# Designing a minibinder against a SelT/SelW/SelH family protein

The target is a SelT/SelW/SelH family protein from a Planctomycetota bacterium.

Target sequence: MQTLTSKLESKRDRIASPGPGALQRDKPPVSIEYCVPGNYERIATALAEAIEASLGESPELVPSRDGVFEVSVHGRVVFSKRACSRFPDQEEIFYHLRQL

Starting binder: QQQQMQELLAKLSKKERKKIMKDYREAWSFFMQIVRRIIRQAFKSGDKAAVEKALKRQQKLQAEFYEDFLEKLKKLAKKKKQ

Structure prediction before any mutation:
């Protein structure tokens, strides 16, 4: 955290601000973490295609393991197969995308 | 194709079969929701070529999804033999 004076000046400078709503364009707003040994890549790429058609930006695809299928928006997990023990319904994902 | 799936499933325990079939059915249901969404978006575009491409892609994606499942079963059945 910066001091109050720094805070004002930083907002005016070349800010690549890492705060909410000022996310950098070098990372897509959506990421999909999927289990490679589980063979979830086909689902992840289909979901990424549908999201790109809706937002104009392709999600980041993150290869992983341990049976995961995790979708995040702006770094916040909006669906976790690990937590829910199931795949999502498509509205559980696209609802959050309409908030963007 | 269905015969191959049933042969591979038979090599798994009852508990393993229930778990993997549950995961497959849920994954398939979600996958088909996404595919239907892609096709719906192509129809909304009014682009006839995009619609034709999406319909051909649907067939390919369904076949590939099934093949991915067979590969997963082969890996699991291989482990059980050892």
């Amino acid at each position: 955290m910066q001091t109050l004076t720094s805070k004002l000046e930083s907002k005016r400078d070349r800010i690549a601000s890492p705060g909410p709503g000022a996310l950098q364009r070098d990372k897509p707003p959506v990421s999909i973490e999927y289990c490679v040994p589980g063979n979830y890549e086909r689902i992840a790429t289909a979901l990424a295609e549908a999201i790109e058609a809706s937002l104009g930006e392709s999600p980041e695809l993150v290869p992983s393991r341990d049976g995961v299928f995790e979708v995040s928006v702006h770094g916040r997990v909006v669906f976790s197969k690990r937590a829910c023990s199931r795949f999502p319904d498509q509205e559980e994902i696209f609802y959050h995308l309409r908030q963007l | 194709q269905q015969q191959q799936m049933q042969e591979l499933l038979a090599k798994l325990s009852k508990k393993e079969r229930k778990k993997i079939m549950k995961d497959y059915r849920e994954a398939w249901s979600f996958f088909m929701q996404i595919v239907r969404r892609i096709i719906r978006q192509a129809f909304k575009s009014g682009d006839k070529a995009a619609v034709e491409k999406a319909l051909k892609r649907q067939q390919k994606l369904q076949a590939e999804f099934y093949e991915d499942f067979l590969e997963k079963l082969k890996k699991l059945a291989k482990k059980k033999k050892q």

Every structure and binding outcome here is a computed prediction, and none has been measured.

## Variant 1: I34L+R57K+E64L

If I34L+R57K+E64L is made, the binder is predicted to bind about equally well. On binder helix 2, L34 packs against the target's A46 and L47, as isoleucine does. On helix 3, K57 preserves the salt bridge to target E49, while L64 still lies against target R42 but cannot pair with its charge. The edits may be individually mild or may offset one another. The starting binder remains the working design.

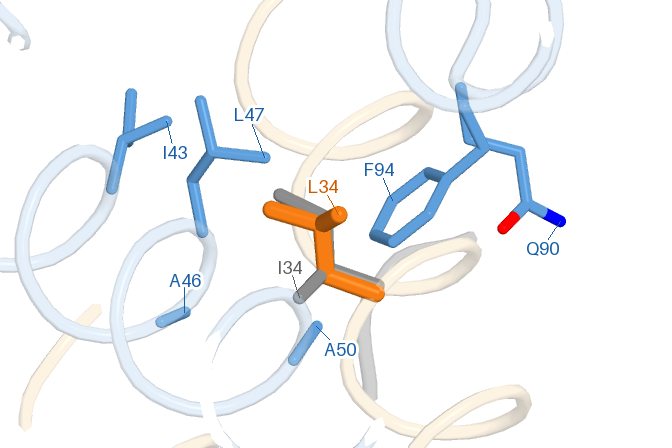
I34L is shown near target A46 and L47, with the old side chain gray, the new one orange and target residues blue. Here and below, any dashes link polar atoms that lie close in one sampled model; only those that persist from model to model count as bonds in the text.

## Variant 2: F30Y+R37A+F65D

The prediction for F30Y+R37A+F65D is strongly unfavorable. The variant cannot be placed reliably on the target, so only the original contacts offer clues. Binder F30 sits among target I43, L47, F69, F87 and P88, R37 hydrogen-bonds to target Q90, and F65 rests on target I43. Adding polarity at both nonpolar sites while truncating the arginine plausibly disrupts too much at once. The edits are dropped.

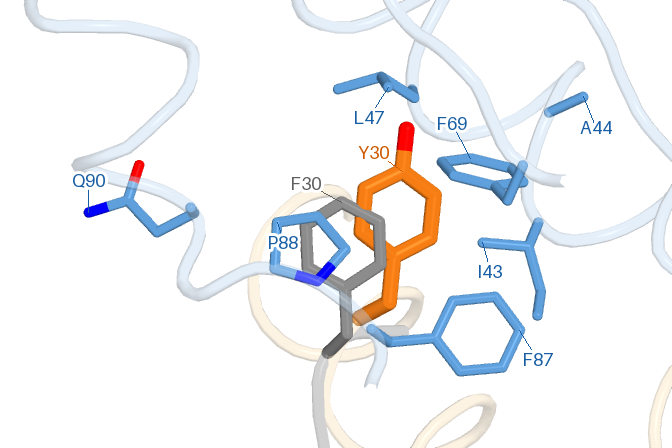
F30Y, overlaid on the earlier design's pose, is shown among target I43, L47, F69, F87 and P88.

## Variant 3: D23T+F30Y+R37H

For binding to the target, D23T+F30Y+R37H is predicted to be harmful. Binder Y30 stays in the pocket but loses target L47, D89 and Q90, perhaps because its hydroxyl fits poorly in nonpolar surroundings. H37 touches target F94 without the hydrogen bond to Q90, and T23 gives up only glancing contacts. The loss cannot be assigned to one edit, and none is kept.

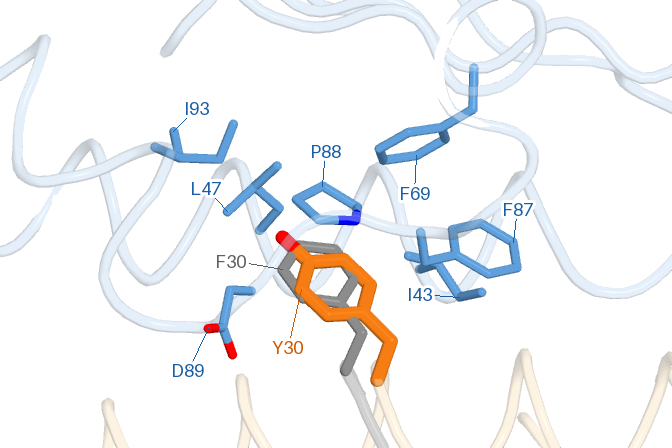
F30Y is shown with target I43, L47, F69, F87 and P88.

## Variant 4: R37F+E64L+K78E

The models read R37F+E64L+K78E as a loss for binding. Binder F37 packs against target A50, Q90 and F94, but its ring cannot supply arginine's hydrogen bond to Q90. L64 again forfeits the salt bridge to target R42, and binder position 78 makes no lasting contact with either side chain. The extra packing apparently fails to repay the lost polar interactions, and the working design stands.

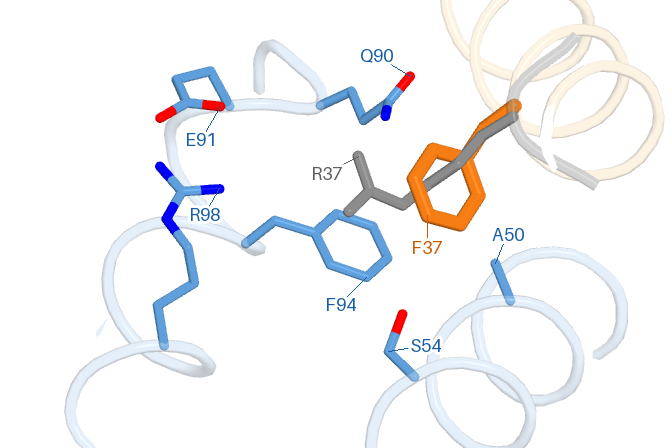
R37F is shown beside target A50, Q90 and F94.

## Variant 5: D23P+E64S+K72R

In the prediction, D23P+E64S+K72R seems to hurt binding. Binder S64 touches target R42 without a salt bridge, R72 only brushes target G38 and N39, and P23 makes no sustained contact. Binder D68 also loses its backbone hydrogen bond with N39. Proline may additionally strain helix 2, since it has no amide hydrogen to donate. The edits are discarded.

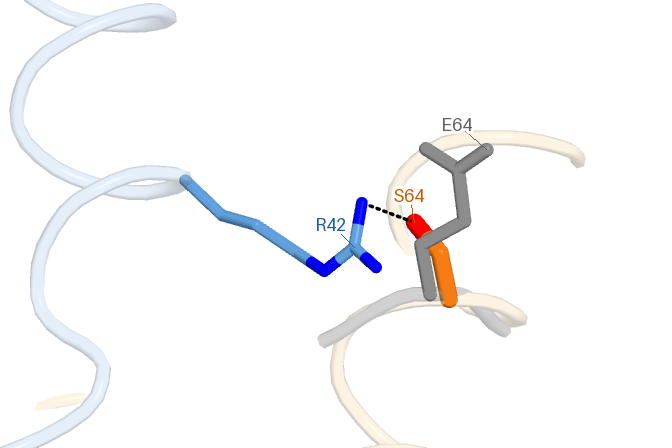
E64S is shown next to target R42.

## Variant 6: F65T

If F65T is made, the binder is expected to bind less well. The phenylalanine on binder helix 3 covers target I43, whereas the small, polar threonine merely grazes R42. A new hydrogen bond from binder K22 to the backbone of target S85 does not make up the difference. This single edit suggests that I43 is best covered by a large nonpolar group, so F65 stays.

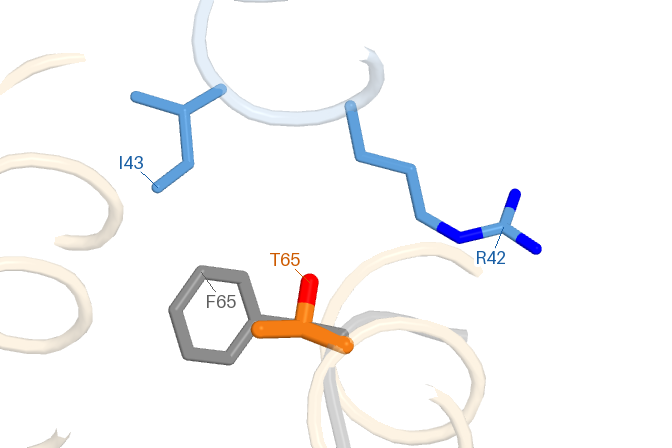
F65T is shown with target R42 and I43.

## Variant 7: K72Y

The prediction for K72Y is favorable. Lysine only skims target G38, N39 and Y40, whereas tyrosine packs against the loop at P37 and G38. A flat ring suits the surface offered by a proline and the exposed backbone of a glycine.

Other contacts shift too. Binder D23 now packs on target Y40 and binder Y24 on target N39, while the backbone hydrogen bond with N39 passes from binder D68 to F65. The ring may help seat both helices against this region. K72Y is carried forward into the working design.

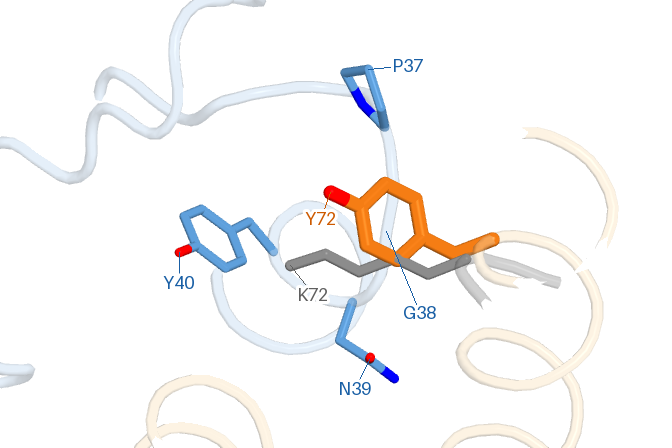
K72Y is shown against target P37, G38, N39 and Y40.

## Variant 8: R25K+I34L+L76E

For binding to the target, R25K+I34L+L76E is computed to be harmful. Binder positions 25 and 76 stay clear of the target, and L34 retains target A46 and L47. Elsewhere, binder F31 loses target R42 and I43 and binder Y24 loses N39, although A27, D68 and Y72 gain contacts. The packing shifts, but the edited residues' own contacts do not explain the loss. The working design is unchanged.

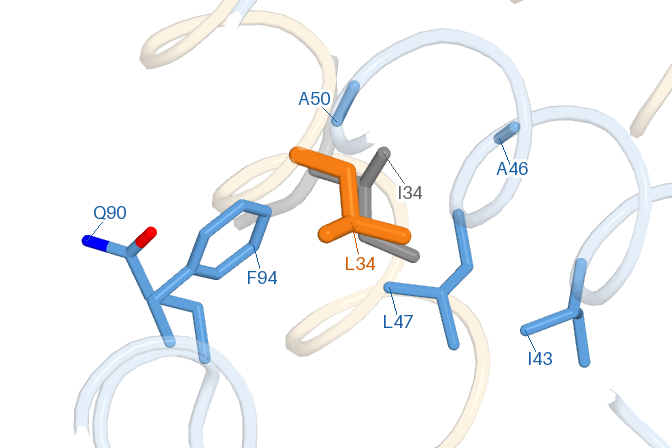
I34L is shown with target I43, A46, L47 and A50.

## Variant 9: D23E+I34V+E64L

As modelled, D23E+I34V+E64L makes little difference to binding. In the working design, binder D23 hydrogen-bonds to target Y40 and forms a salt bridge with K81, but the longer E23 only grazes Y40. V34 still meets target A46 and L47, and L64 keeps its packing on R42 without the salt bridge. The contacts do not show why these polar losses are tolerated. The edits are not adopted.

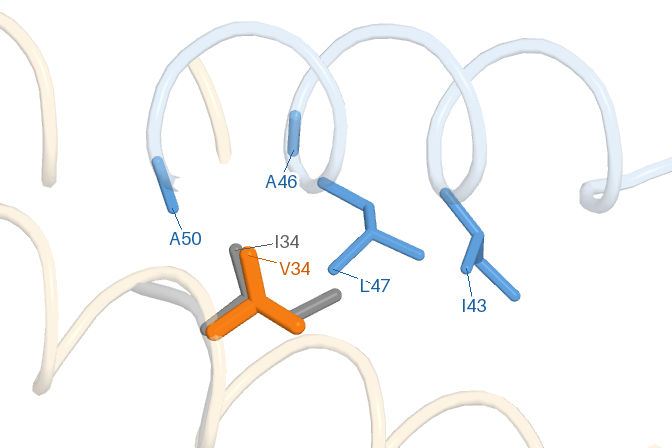
I34V is shown beside target A46 and L47.

## Variant 10: D23G+Y24V+R40P

In the models, D23G+Y24V+R40P seems to hurt binding severely. Binder G23 loses target Y40 and K81, V24 no longer reaches target N39, and P40 gives up a faint contact with target Q90. Binder F30, R37 and F65 also lose interactions. Glycine and proline both tend to destabilize helices, so a disturbed helix 2 may compound the direct losses. The variant is set aside.

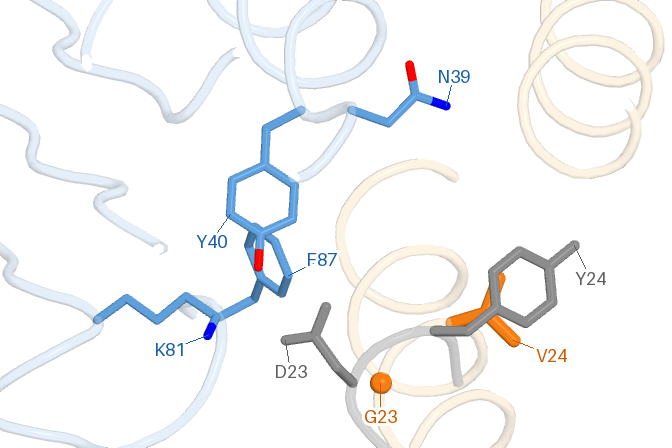
D23G+Y24V is shown near target N39, Y40, K81 and F87.

## Variant 11: E26L+F65I+D68G

If E26L+F65I+D68G is made, the binder is predicted to bind far less well. Binder L26 gains packing on target R86, but I65 touches R42 in place of N39 and I43, and G68 loses the salt bridge to R42. Binder D23 also lets go of target Y40 and K81. As with F65T, a smaller residue leaves I43 without this cover, though the glycine may contribute as well. None of the edits is retained.

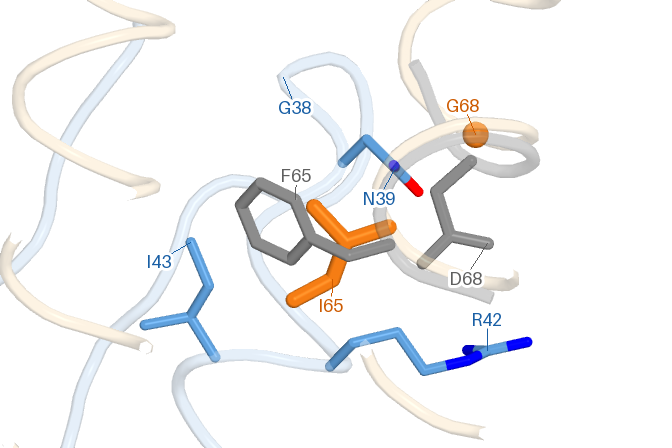
F65I+D68G is shown with target G38, N39, R42 and I43.

## Variant 12: I34L

The prediction for I34L alone is unfavorable. Both isomers pack against target A46 and L47, so the contacts do not explain the result. Isoleucine branches closer to the backbone and may fit this surface more closely. The penalty may depend on context, since variant 1 carries the same edit without an overall loss. I34 stays in the working design.

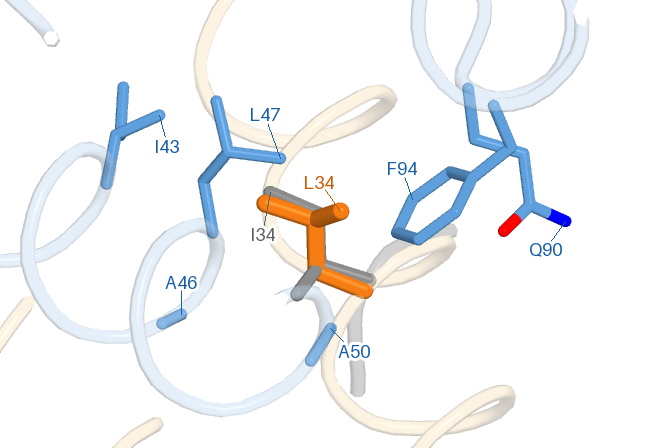
I34L is shown against target A46, L47 and A50.

## Variant 13: F30L+R37L+F65N

For binding to the target, F30L+R37L+F65N is expected to be very harmful. Binder L30 keeps target I43, P88 and Q90 but loses contacts that include the aromatic F69 and F87. L37 gives up the hydrogen bond to target Q90, a salt bridge with E91 and packing on F94. N65 leaves target N39 and I43 for R42. With several anchors altered together, their shares of the loss cannot be separated. The variant is dropped.

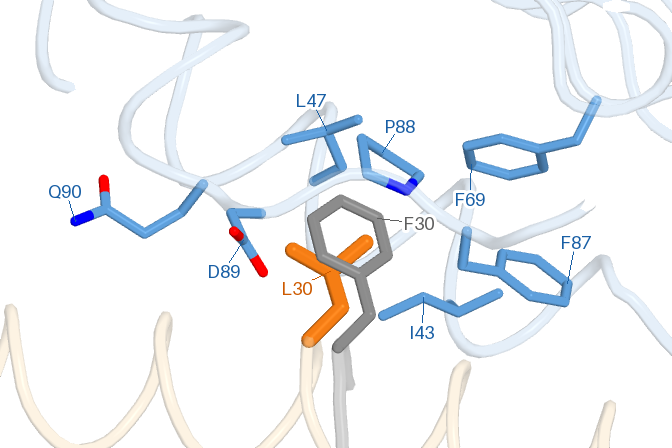
F30L is shown among target I43, L47, F69, F87 and P88.

## Variant 14: R57K+L61E+E64L

The models read R57K+L61E+E64L as a gain for binding. Binder K57 maintains the salt bridge to target E49. Where L61 hardly reaches target R42, E61 forms a salt bridge with it, while L64 packs along the same arginine. The acid has in effect moved about one helical turn.

This arrangement suits arginine's charged tip and nonpolar stem. Earlier variants containing E64L show no gain, which points toward E61, but no variant isolates it. All three edits join K72Y in the working design.

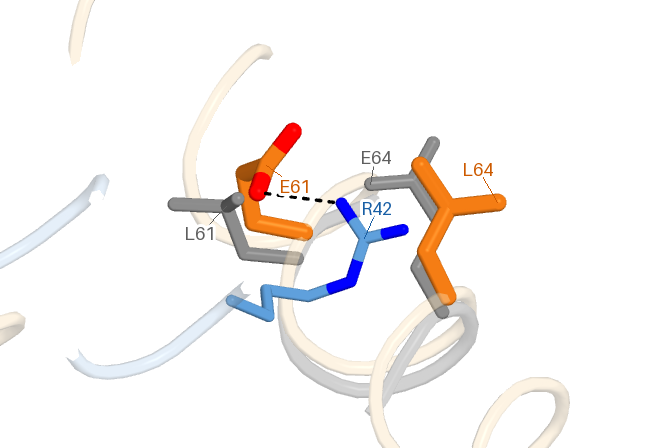
L61E+E64L is shown beside target R42.

## Variant 15: D23W+F30W+E61K

In the prediction, D23W+F30W+E61K seems to hurt binding greatly. Binder W23 exchanges target Y40 and K81 for N39. W30 occupies the pocket and hydrogen-bonds to the backbone of target P88, but loses D89 and Q90. K61 pairs with target E49 instead of R42. Binder R37 also loses its hydrogen bond to Q90, and Y72 slips off target P37. The bulkier rings and reversed charge may together unseat the helices, and the edits are discarded.

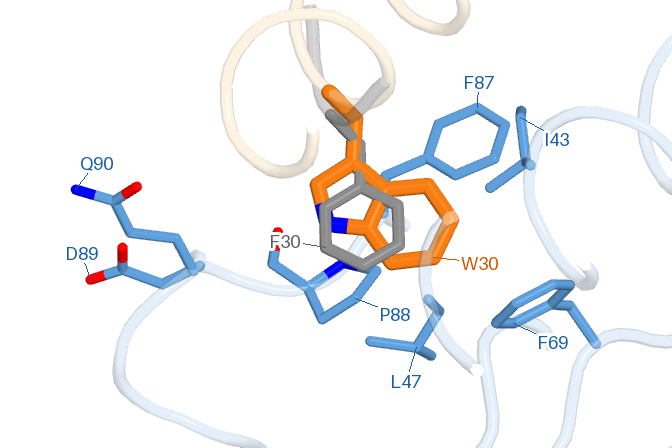
F30W is shown with target I43, L47, F69, F87 and P88.

## Variant 16: A27G+L70I+Y72F

If A27G+L70I+Y72F is made, the binder is expected to bind about as well as before. Binder G27 loosens the contact with target F87, and position 70 remains out of contact. F72 packs on target P37 and G38 just as tyrosine does, suggesting that the ring matters more than the hydroxyl. The working design is kept.

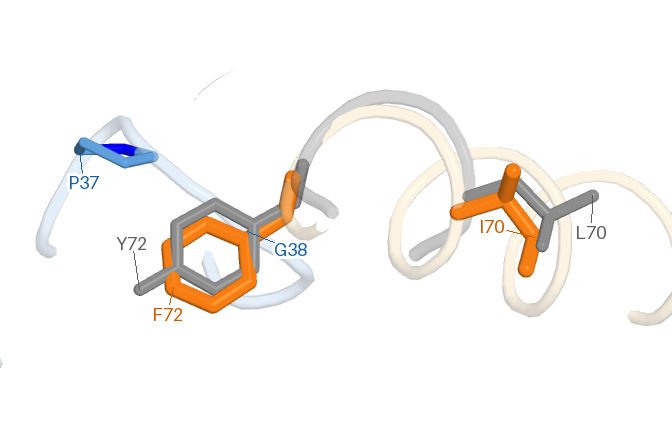
L70I+Y72F is shown with target P37 and G38.

## The final design

The best design overall is variant 14, which carries R57K+L61E+E64L+K72Y. It is predicted to bind far better than the starting binder, and its interface is modelled with confidence.

Final binder: QQQQMQELLAKLSKKERKKIMKDYREAWSFFMQIVRRIIRQAFKSGDKAAVEKALKKQQKEQALFYEDFLEYLKKLAKKKKQ

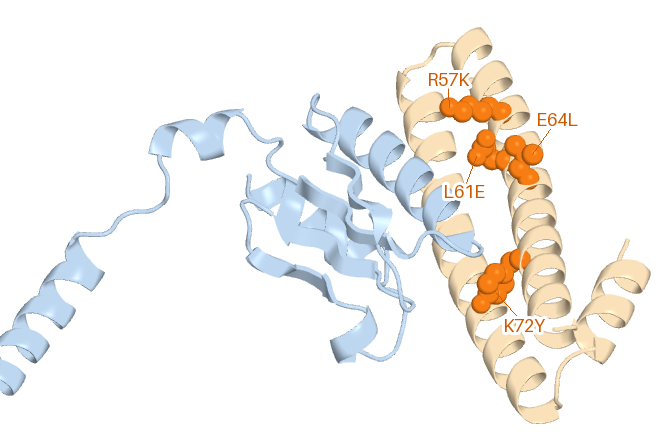
The final complex is shown with the target pale blue, the binder pale orange and the side chains that differ from the start as orange spheres.

## What the predictions favor for this target

The predictions favor a nonpolar center. Binder F30 fills the pocket formed by target I43, F69, F87 and P88, while F31, I34 and F65 cover the target helix from R42 to L47. Phenylalanine at 65 and isoleucine at 34 are supported by single edits, although valine at 34 is tolerated in one combination. Every variant replacing F30 or R37 fares worse, but always with other edits present.

At the edges, the models favor an aromatic ring at binder position 72 against target P37 and G38, and arginine at 37 reaching target Q90 and F94. Target R42 is well served by acids at binder 61 and 68 with leucine at 64, and target E49 by a positive residue at 57. Binder D23 pairs with target Y40 and K81, though a variant with glutamate there holds level.

The changes to avoid are smaller or polar residues at binder position 65, leucine at 34, and combinations that alter F30 or strip the acids from around target R42. Proline within helix 2 also appears only in variants with weaker predicted binding.